# Designing a minibinder for an archaeal nucleoside triphosphate pyrophosphatase

The target is a nucleoside triphosphate pyrophosphatase from Archaea: MRILLASGSQRRGEILRHRFGRIDQVALTDVDETVPRAPISEQVKQVTSRKAQAVSLDDSYDVTVVADTLVEDPDDEQQALGKPSSREQATAMLLRLRGRRHRVWSATMVFARGEWYSSIENAIVEIGDFSDDALIELIESESWIGKAGGYDMAGAMGQYAQLVEGSESTVLGFTQSSLELLEDLQSLFSISRS

The starting minibinder is: MKKRKRKLILKYGDEEESVTLSSTVEEIDKVLKLLKKLKPLGDDVVEEMAFQIIIALRQGLREELKKLIKFAGKHGVTVEIKEIN

Folding the sequences together gives this model.
Amino acid sequence: MRILLASGSQRRGEILRHRFGRIDQVALTDVDETVPRAPISEQVKQVTSRKAQAVSLDDSYDVTVVADTLVEDPDDEQQALGKPSSREQATAMLLRLRGRRHRVWSATMVFARGEWYSSIENAIVEIGDFSDDALIELIESESWIGKAGGYDMAGAMGQYAQLVEGSESTVLGFTQSSLELLEDLQSLFSISRS
Amino acid sequence: MKKRKRKLILKYGDEEESVTLSSTVEEIDKVLKLLKKLKPLGDDVVEEMAFQIIIALRQGLREELKKLIKFAGKHGVTVEIKEIN
């Protein structure tokens, strides 16, 4: 099965390569990811849809994948915690999440045989009440750079993050249902073409 | 979370085959084996029909089921998907 991942995310690339072997990966440019205040499910749906419209489809691929992931502000269910622009903003985000639960939303769209198949999922993550020394270490590690909500569950925050509900894949960048669809399609093409 | 089981029923002429499916990766192997039992179909027809069955099972939408039924009907295959308690 030939997969095109239309995402610049290294984490997403690692996930798909681990599960499916060789993939091609391209970053999308010029996608407007700004959205008005709305339920995060609608925000992530809009952004993922814009990515799907921006990708150049190539018939040599069996599947093409786009995705988006947003961290819901635990104090405002219509606001996403974006990527921190500074160490100070990252610190504020980590303090907002510390000792609390929050939702992470992912949308994934898979193009196959002329159509897009989409799913939206959420997970609940609990961040432990980590010490001020741990906070300093997290910030100095720079693991917050480029990360929605200032953290990566597969990175330095992983020792303090607990998945409470939903799938870990949702937190890492893909809906579980889309990964299962891709696994079914890989099995289909492997069996039917052998 | 409780996963619902589904029954896939295929008819071709006087032959009827069925399989009980859960939401696992093994479902596609069962679907392909079921399709191959009914009659020799072209490999591209079997692949397309299995693809549409996967989509119908995963999406659960009436439109995807209608597409599957129409495609299967062109090849003399009757398809039914039922939820089981």
């Amino acid at each position: 099965m030939r997969i095109l991942l239309a995402s610049g995310s290294q984490r997403r690339g690692e996930i798909l390569r681990h599960r499916f072997g060789r993939i091609d990966q391209v970053a999308l440019t010029d996608v407007d990811e700004t959205v008005p205040r709305a339920p995060i499910s609608e925000q992530v749906k809009q952004v993922t849809s814009r990515k799907a419209q921006a990708v150049s489809l190539d018939d040599s691929y069996d599947v093409t994948v786009v995705a988006d992931t947003l961290v819901e502000d635990p104090d405002d269910e219509q606001q996403a915690l974006g990527k921190p622009s500074s160490r100070e903003q990252a610190t504020a985000m980590l303090l907002r999440l510390r000792g609390r639960r929050h939702r992470v939303w992912s949308a994934t769209m898979v193009f196959a045989r002329g159509e897009w198949y989409s799913s939206i999922e959420n997970a609940i993550v609990e961040i432990g009440d980590f010490s001020d020394d741990a906070l300093i270490e997290l910030i100095e590690s720079e693991s917050w750079i480029g990360k929605a909500g200032g953290y990566d569950m597969a990175g330095a925050m992983g020792q303090y993050a607990q998945l409470v509900e939903g799938s870990e894949s949702t937190v890492l960048g893909f809906t579980q249902s889309s990964l299962e669809l891709l696994e079914d399609l890989q099995s289909l093409f492997s069996i039917s073409r052998s | 979370m409780k996963k619902r089981k589904r029954k896939l029923i295929l008819k071709y002429g006087d032959e009827e085959e069925s399989v009980t499916l859960s939401s696992t990766v093994e479902e596609i192997d069962k679907v392909l084996k079921l399709l191959k039992k009914l009659k020799p179909l072209g490999d591209d027809v079997v692949e397309e029909m299995a693809f549409q069955i996967i989509i119908a099972l995963r999406q659960g939408l009436r439109e995807e089921l209608k597409k599957l039924i129409k495609f299967a009907g062109k090849h003399g295959v009757t398809v039914e998907i039922k939820e089981i308690n």

All structures and binding outcomes here are computed predictions, not measurements.

## Helix 2 and the hydrophobic patch

What does Phe51Glu + Lys67His do to the starting binder, our first template? Phe51, on helix 2, rests against the target's Ala112, Arg113, Tyr117, Leu185 and Leu188, while Lys67, on helix 3, forms a salt bridge with target Glu115. Computed binding goes down sharply, and no reliable pose emerges. Burying a charge in a greasy patch is probably costly, though the two mutations cannot be separated.

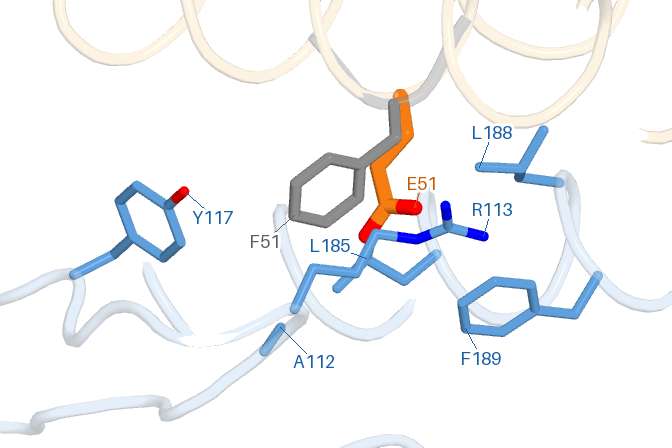
Phe51Glu, laid onto the template's pose near target Arg113, Tyr117, Leu185 and Leu188, with the old side chain gray, the new one orange and target residues blue. The close-ups each come from a single predicted structure, whose polar contacts are dashed; some don't hold up in repeat predictions, and the text doesn't count them.

What about staying hydrophobic, with Phe51Leu + Ile54Ala? Ile54 lies one turn beyond Phe51, against target Asp184 and Leu188. This candidate scores far below the template and cannot be placed with confidence. Both side chains shrink, which may leave the patch underfilled.

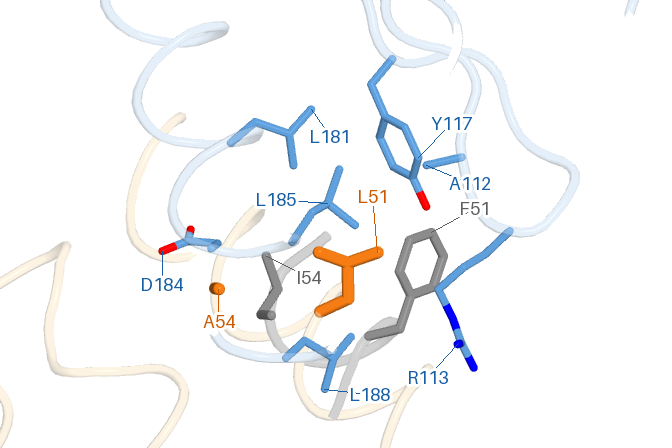
Phe51Leu + Ile54Ala with target Tyr117, Asp184, Leu185 and Leu188.

## The polar ends of helix 2

How does Glu47Asp + Arg58Tyr fare? Glu47 pairs with target Arg113 and Arg193, hydrogen-bonds to Ser192 and touches Phe189. Arg58 bridges to target Glu180 and Asp184 and leans on Leu181. The pair is expected to hurt. Asp47 keeps the target's Arg113 and Ser192 but loses the rest, while Tyr58 hydrogen-bonds to Asp184 and leaves Leu181. The lost salt bridges and packing may both contribute.

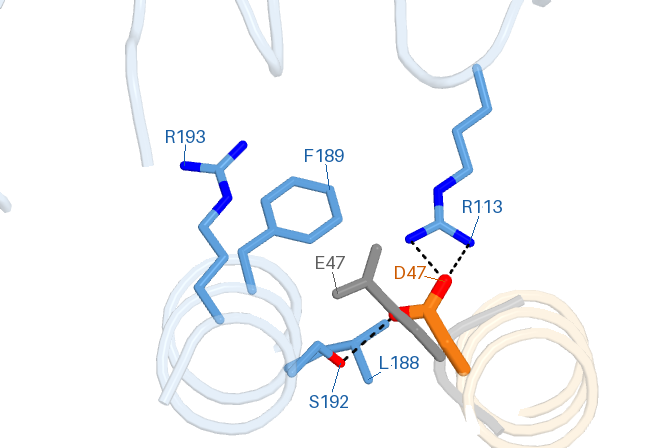
Glu47Asp with target Arg113, Phe189, Ser192 and Arg193.

And Arg58His + Gln59Ile, which replaces the same arginine and a neighbor that only grazes target Tyr117 and Ser118? Computed binding goes up, and this becomes the template. His58 touches the target's Glu180 and Leu181 and hydrogen-bonds to Asp184, while Ile59 settles against Tyr117 and Leu181. Broader hydrophobic cover plausibly outweighs the salt bridges given up.

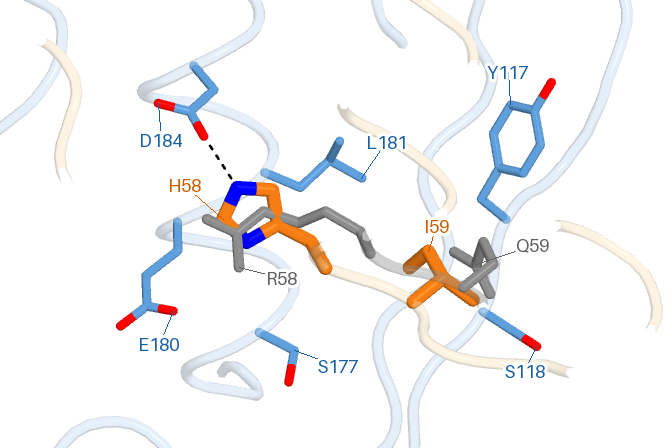
Arg58His + Gln59Ile with target Tyr117, Glu180, Leu181 and Asp184.

What happens with aromatic hydrophobes at both ends, in Glu47Trp + His58Phe? Glu47 currently holds target Arg113 and Ser192, and His58 holds target Asp184. The candidate is much less likely to bind, by the model, and has no dependable pose. Tryptophan cannot form the salt bridge, nor phenylalanine the hydrogen bond, so these charged target residues probably lose their partners.

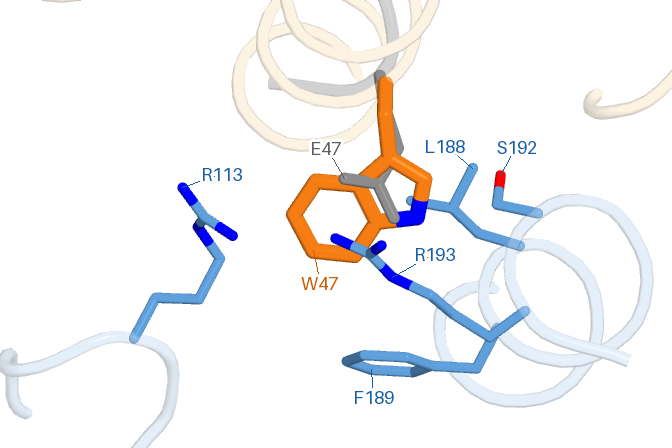
Glu47Trp with target Arg113, Phe189, Ser192 and Arg193.

## Helix 1 and the neighboring helices

Where does Val25Pro + Phe51Val lead? Val25, in the loop before helix 1, touches target Glu183, and Phe51 still covers the hydrophobic patch. Computed binding drops steeply. Pro25 only brushes the target's Asp184, and Val51 reaches the leucines but neither Ala112 nor Tyr117. Position 51 seems to need a large ring, although the proline may share the blame.

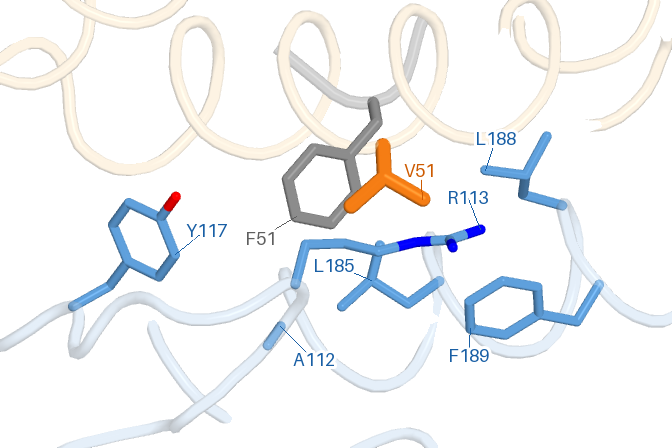
Phe51Val with target Ala112, Arg113, Tyr117, Leu185 and Leu188.

What of Ile28Thr + Glu47Asp? Ile28, on helix 1, sits against target Ser187 and Leu188, and Glu47 engages target Arg113 and Ser192. The pair is expected to help, and it becomes the template. Thr28 keeps the packing and adds side-chain and backbone hydrogen bonds with target Asp184, while Asp47 retains its polar partners. The new bonds are the likeliest explanation, though neither mutation is tested alone. Asp47 also appeared in a losing candidate, so a mutation cannot be judged from one pairing.

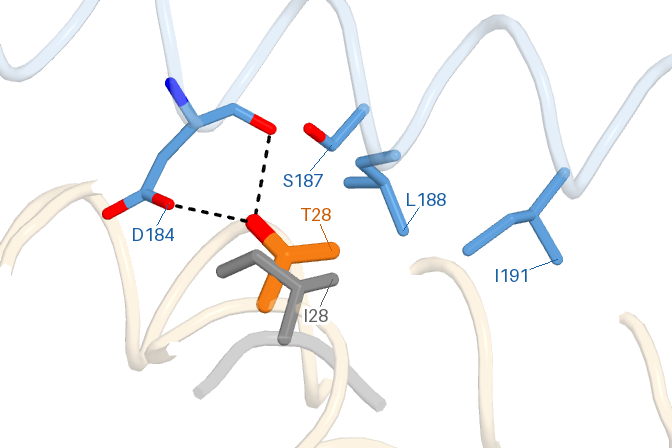
Ile28Thr with target Asp184, Ser187 and Leu188.

Does Ile59Leu + Lys67Ala matter? Ile59 covers target Tyr117 and Leu181, and Lys67 pairs with target Glu115. The candidate scores level with the template, which stays. Leu59 covers the same residues, and Ala67 has no lasting contact. The salt bridge looks dispensable, perhaps partly because binder Glu64 also stops crowding the like-charged target Glu115.

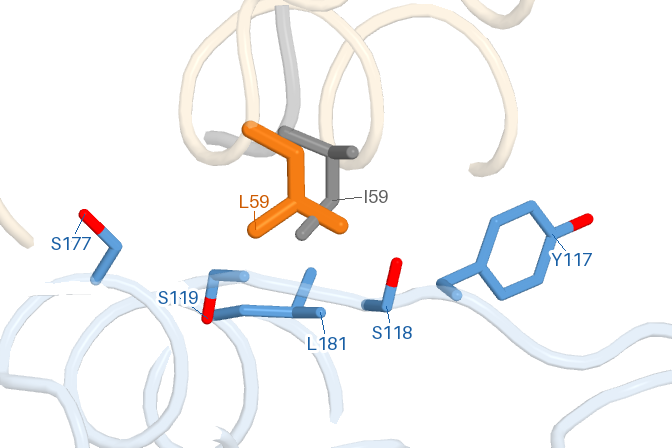
Ile59Leu with target Tyr117 and Leu181.

How about Leu32Ala + Ile54Leu? Leu32, on helix 1, meets target Leu188 and Ile191, and Ile54 meets target Asp184 and Leu188. Computed binding goes down. Leu54 keeps the same neighbors, whereas Ala32 no longer reaches the target steadily, so lost hydrophobic contact at position 32 is the more probable cause.

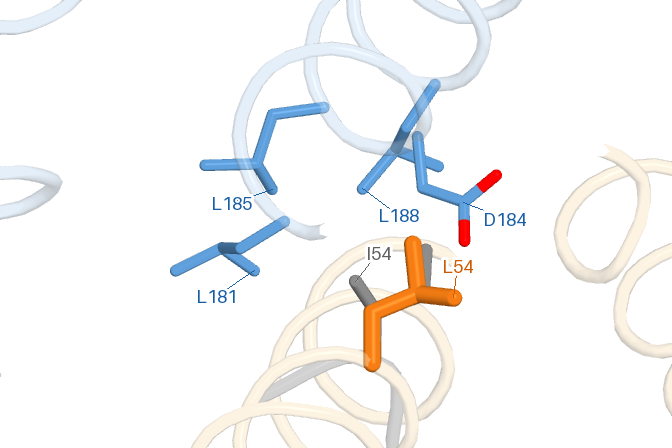
Ile54Leu with target Leu181, Asp184, Leu185 and Leu188.

## In and around the core

What follows from Ala50Leu + Ile55Lys, both on helix 2? Ala50 hardly reaches target Leu188, while Ile55 lies on target Tyr117 and Leu181. The pair is expected to hurt badly, and no trustworthy pose is found. Lysine brings a charge to a hydrophobic surface, and leucine may be too bulky for alanine's slot.

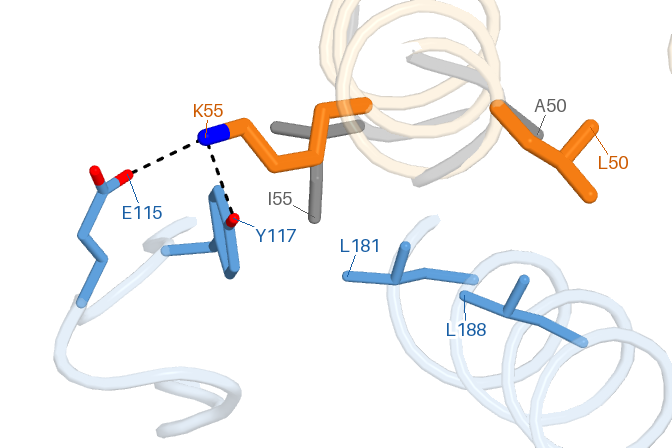
Ile55Lys + Ala50Leu with target Glu115, Tyr117, Leu181 and Leu188.

What changes with Thr24Asn + His58Asn? The loop residue Thr24 touches target Glu180, and His58 hydrogen-bonds to target Asp184. Computed binding is essentially unchanged, so the template stands. Asn24 makes only glancing contact, but Asn58 preserves the hydrogen bond and the packing against target Glu180 and Leu181. A compact hydrogen-bond donor appears sufficient at position 58.

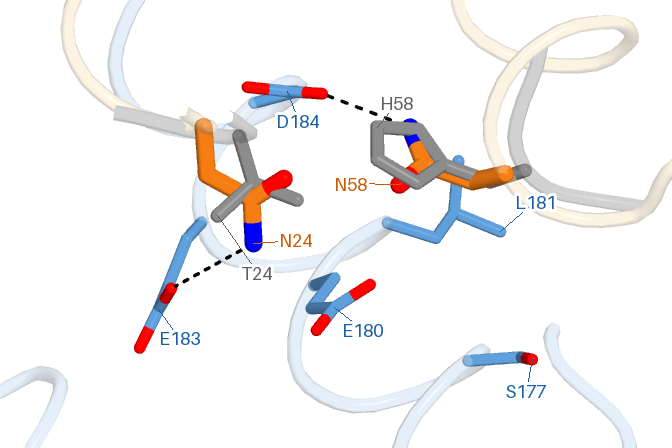
His58Asn + Thr24Asn with target Glu180, Leu181 and Asp184.

And Ala50Lys + Glu64Asn? Ala50 is barely in contact with target Leu188, and Glu64, on helix 3, touches target Tyr117 close to the like-charged Glu115. The candidate scores far below the template. Asn64 removes the repulsion, but Lys50 presses on target Leu188, and binder Thr28 loses its backbone-mediated bonds with target Asp184. A long side chain at position 50 may push helix 1 out of place, consistent with the Leu50 result.

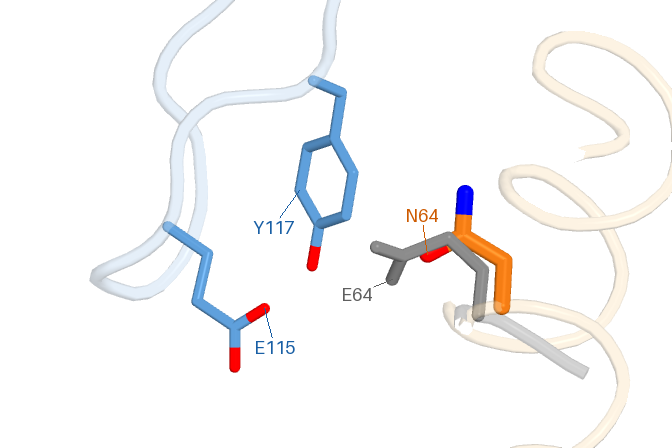
Glu64Asn with target Glu115 and Tyr117.

What is the effect of Asp47Leu + Phe51Met? Asp47 binds target Arg113 and Ser192, and Phe51 spans the patch from target Tyr117 to Phe189. By the model, this candidate is far less likely to bind. Leu47 merely touches the target's Ser192, and Met51, like valine earlier, misses Ala112 and Tyr117. Losing the polar anchor and losing the ring could each be responsible.

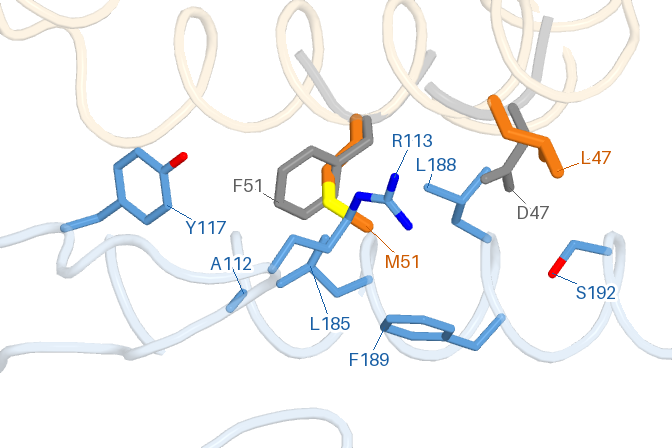
Phe51Met + Asp47Leu with target Arg113, Tyr117, Leu188 and Ser192.

## The rim along helix 1

How does Leu32Ile + Glu48Arg compare? Leu32 lies against target Leu188 and Ile191, and Glu48, on helix 2, forms a salt bridge with target Arg113. Computed binding holds about steady, and the template is kept. Both new residues only skim their former partners. The contacts do not explain this tolerance well, though binder Asp47 may satisfy the target's arginine by itself.

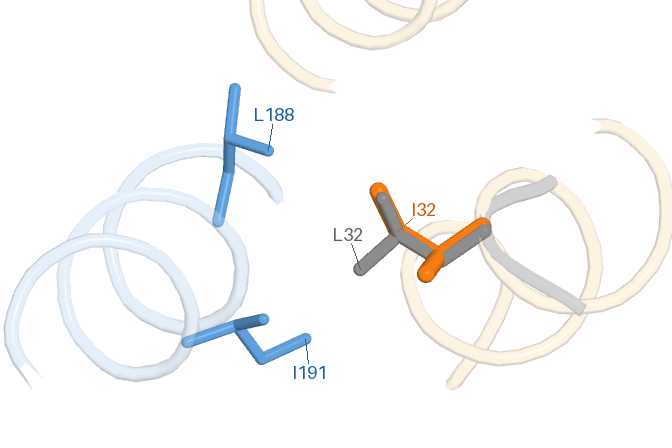
Leu32Ile with target Leu188 and Ile191.

What does Thr28Lys + Lys67Arg bring? Thr28 hydrogen-bonds to target Asp184 and touches Ser187 and Leu188, while Lys67 pairs with target Glu115. The candidate scores below the template. Lys28 gains a salt bridge to target Asp184 but gives up threonine's other contacts, binder Leu32 slips off target Leu188, and Arg67 makes only faint contact. Since position 67 tolerated alanine, the loss of threonine's close fit is the likelier cause.

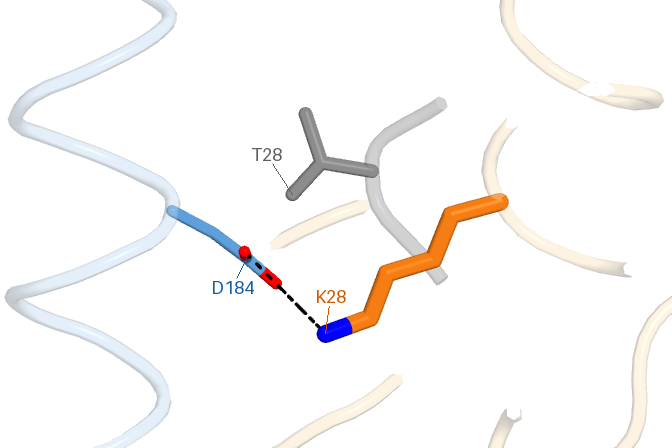
Thr28Lys with target Asp184, the old binder laid onto the new pose.

What about Glu26Pro + Glu27Met, where the loop enters helix 1? Glu26 has no stable target contact, and Glu27 just grazes target Asp184. Computed binding goes up, and both mutations are kept. Pro26 brushes target Asp184, and the backbone of Met27 hydrogen-bonds to it. Removing negative charge beside an aspartate probably helps, and proline may steady the start of the helix.

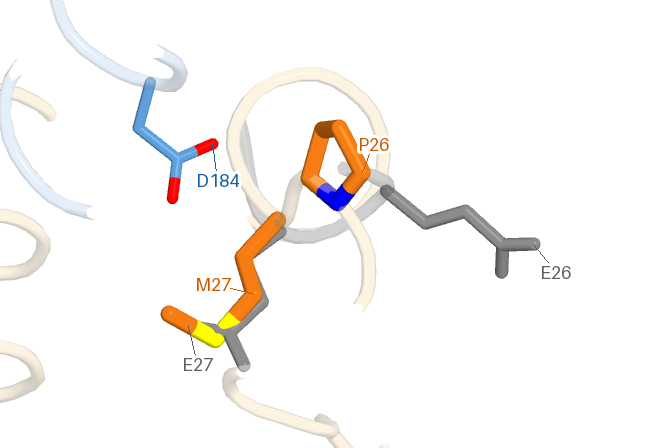
Glu27Met + Glu26Pro with target Asp184.

## What the target wants

The best design carries Glu26Pro + Glu27Met + Ile28Thr + Glu47Asp + Arg58His + Gln59Ile. It has a confidently predicted interface and scores far above the start: MKKRKRKLILKYGDEEESVTLSSTVPMTDKVLKLLKKLKPLGDDVVDEMAFQIIIALHIGLREELKKLIKFAGKHGVTVEIKEIN

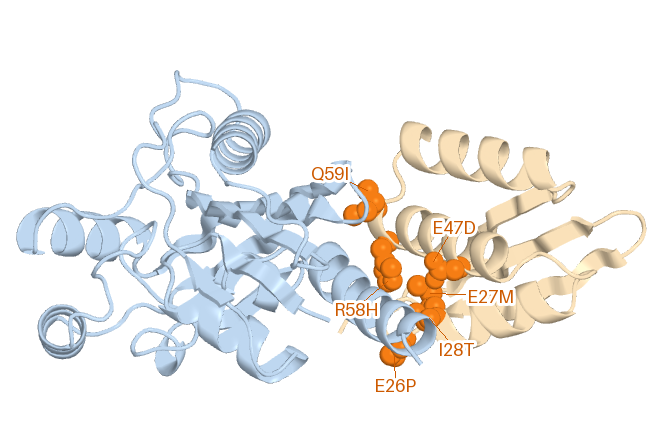
The final complex, with the target pale blue, the binder pale orange and side chains that differ from the start as orange spheres.

The predictions favor a hydrophobic core over the target's Tyr117, Leu181, Leu185 and Leu188. Binder Phe51 is its center, supported by aliphatic side chains at positions 32, 54, 55 and 59, with a small alanine at 50.

Around that core, they favor well-fitted polar partners. Target Asp184 takes hydrogen bonds from binder Thr28, the backbone at 27, and histidine or asparagine at 58, with uncharged residues preferred at 26 and 27. Target Arg113 and Ser192 suit an acidic residue at 47. The binder's salt bridges from positions 48 and 67 appear optional.

Although every mutation was tried in a pair, the predictions argue against shrinking or charging the core, enlarging position 50, placing hydrophobes at 47, and trading Thr28 for a long charged side chain.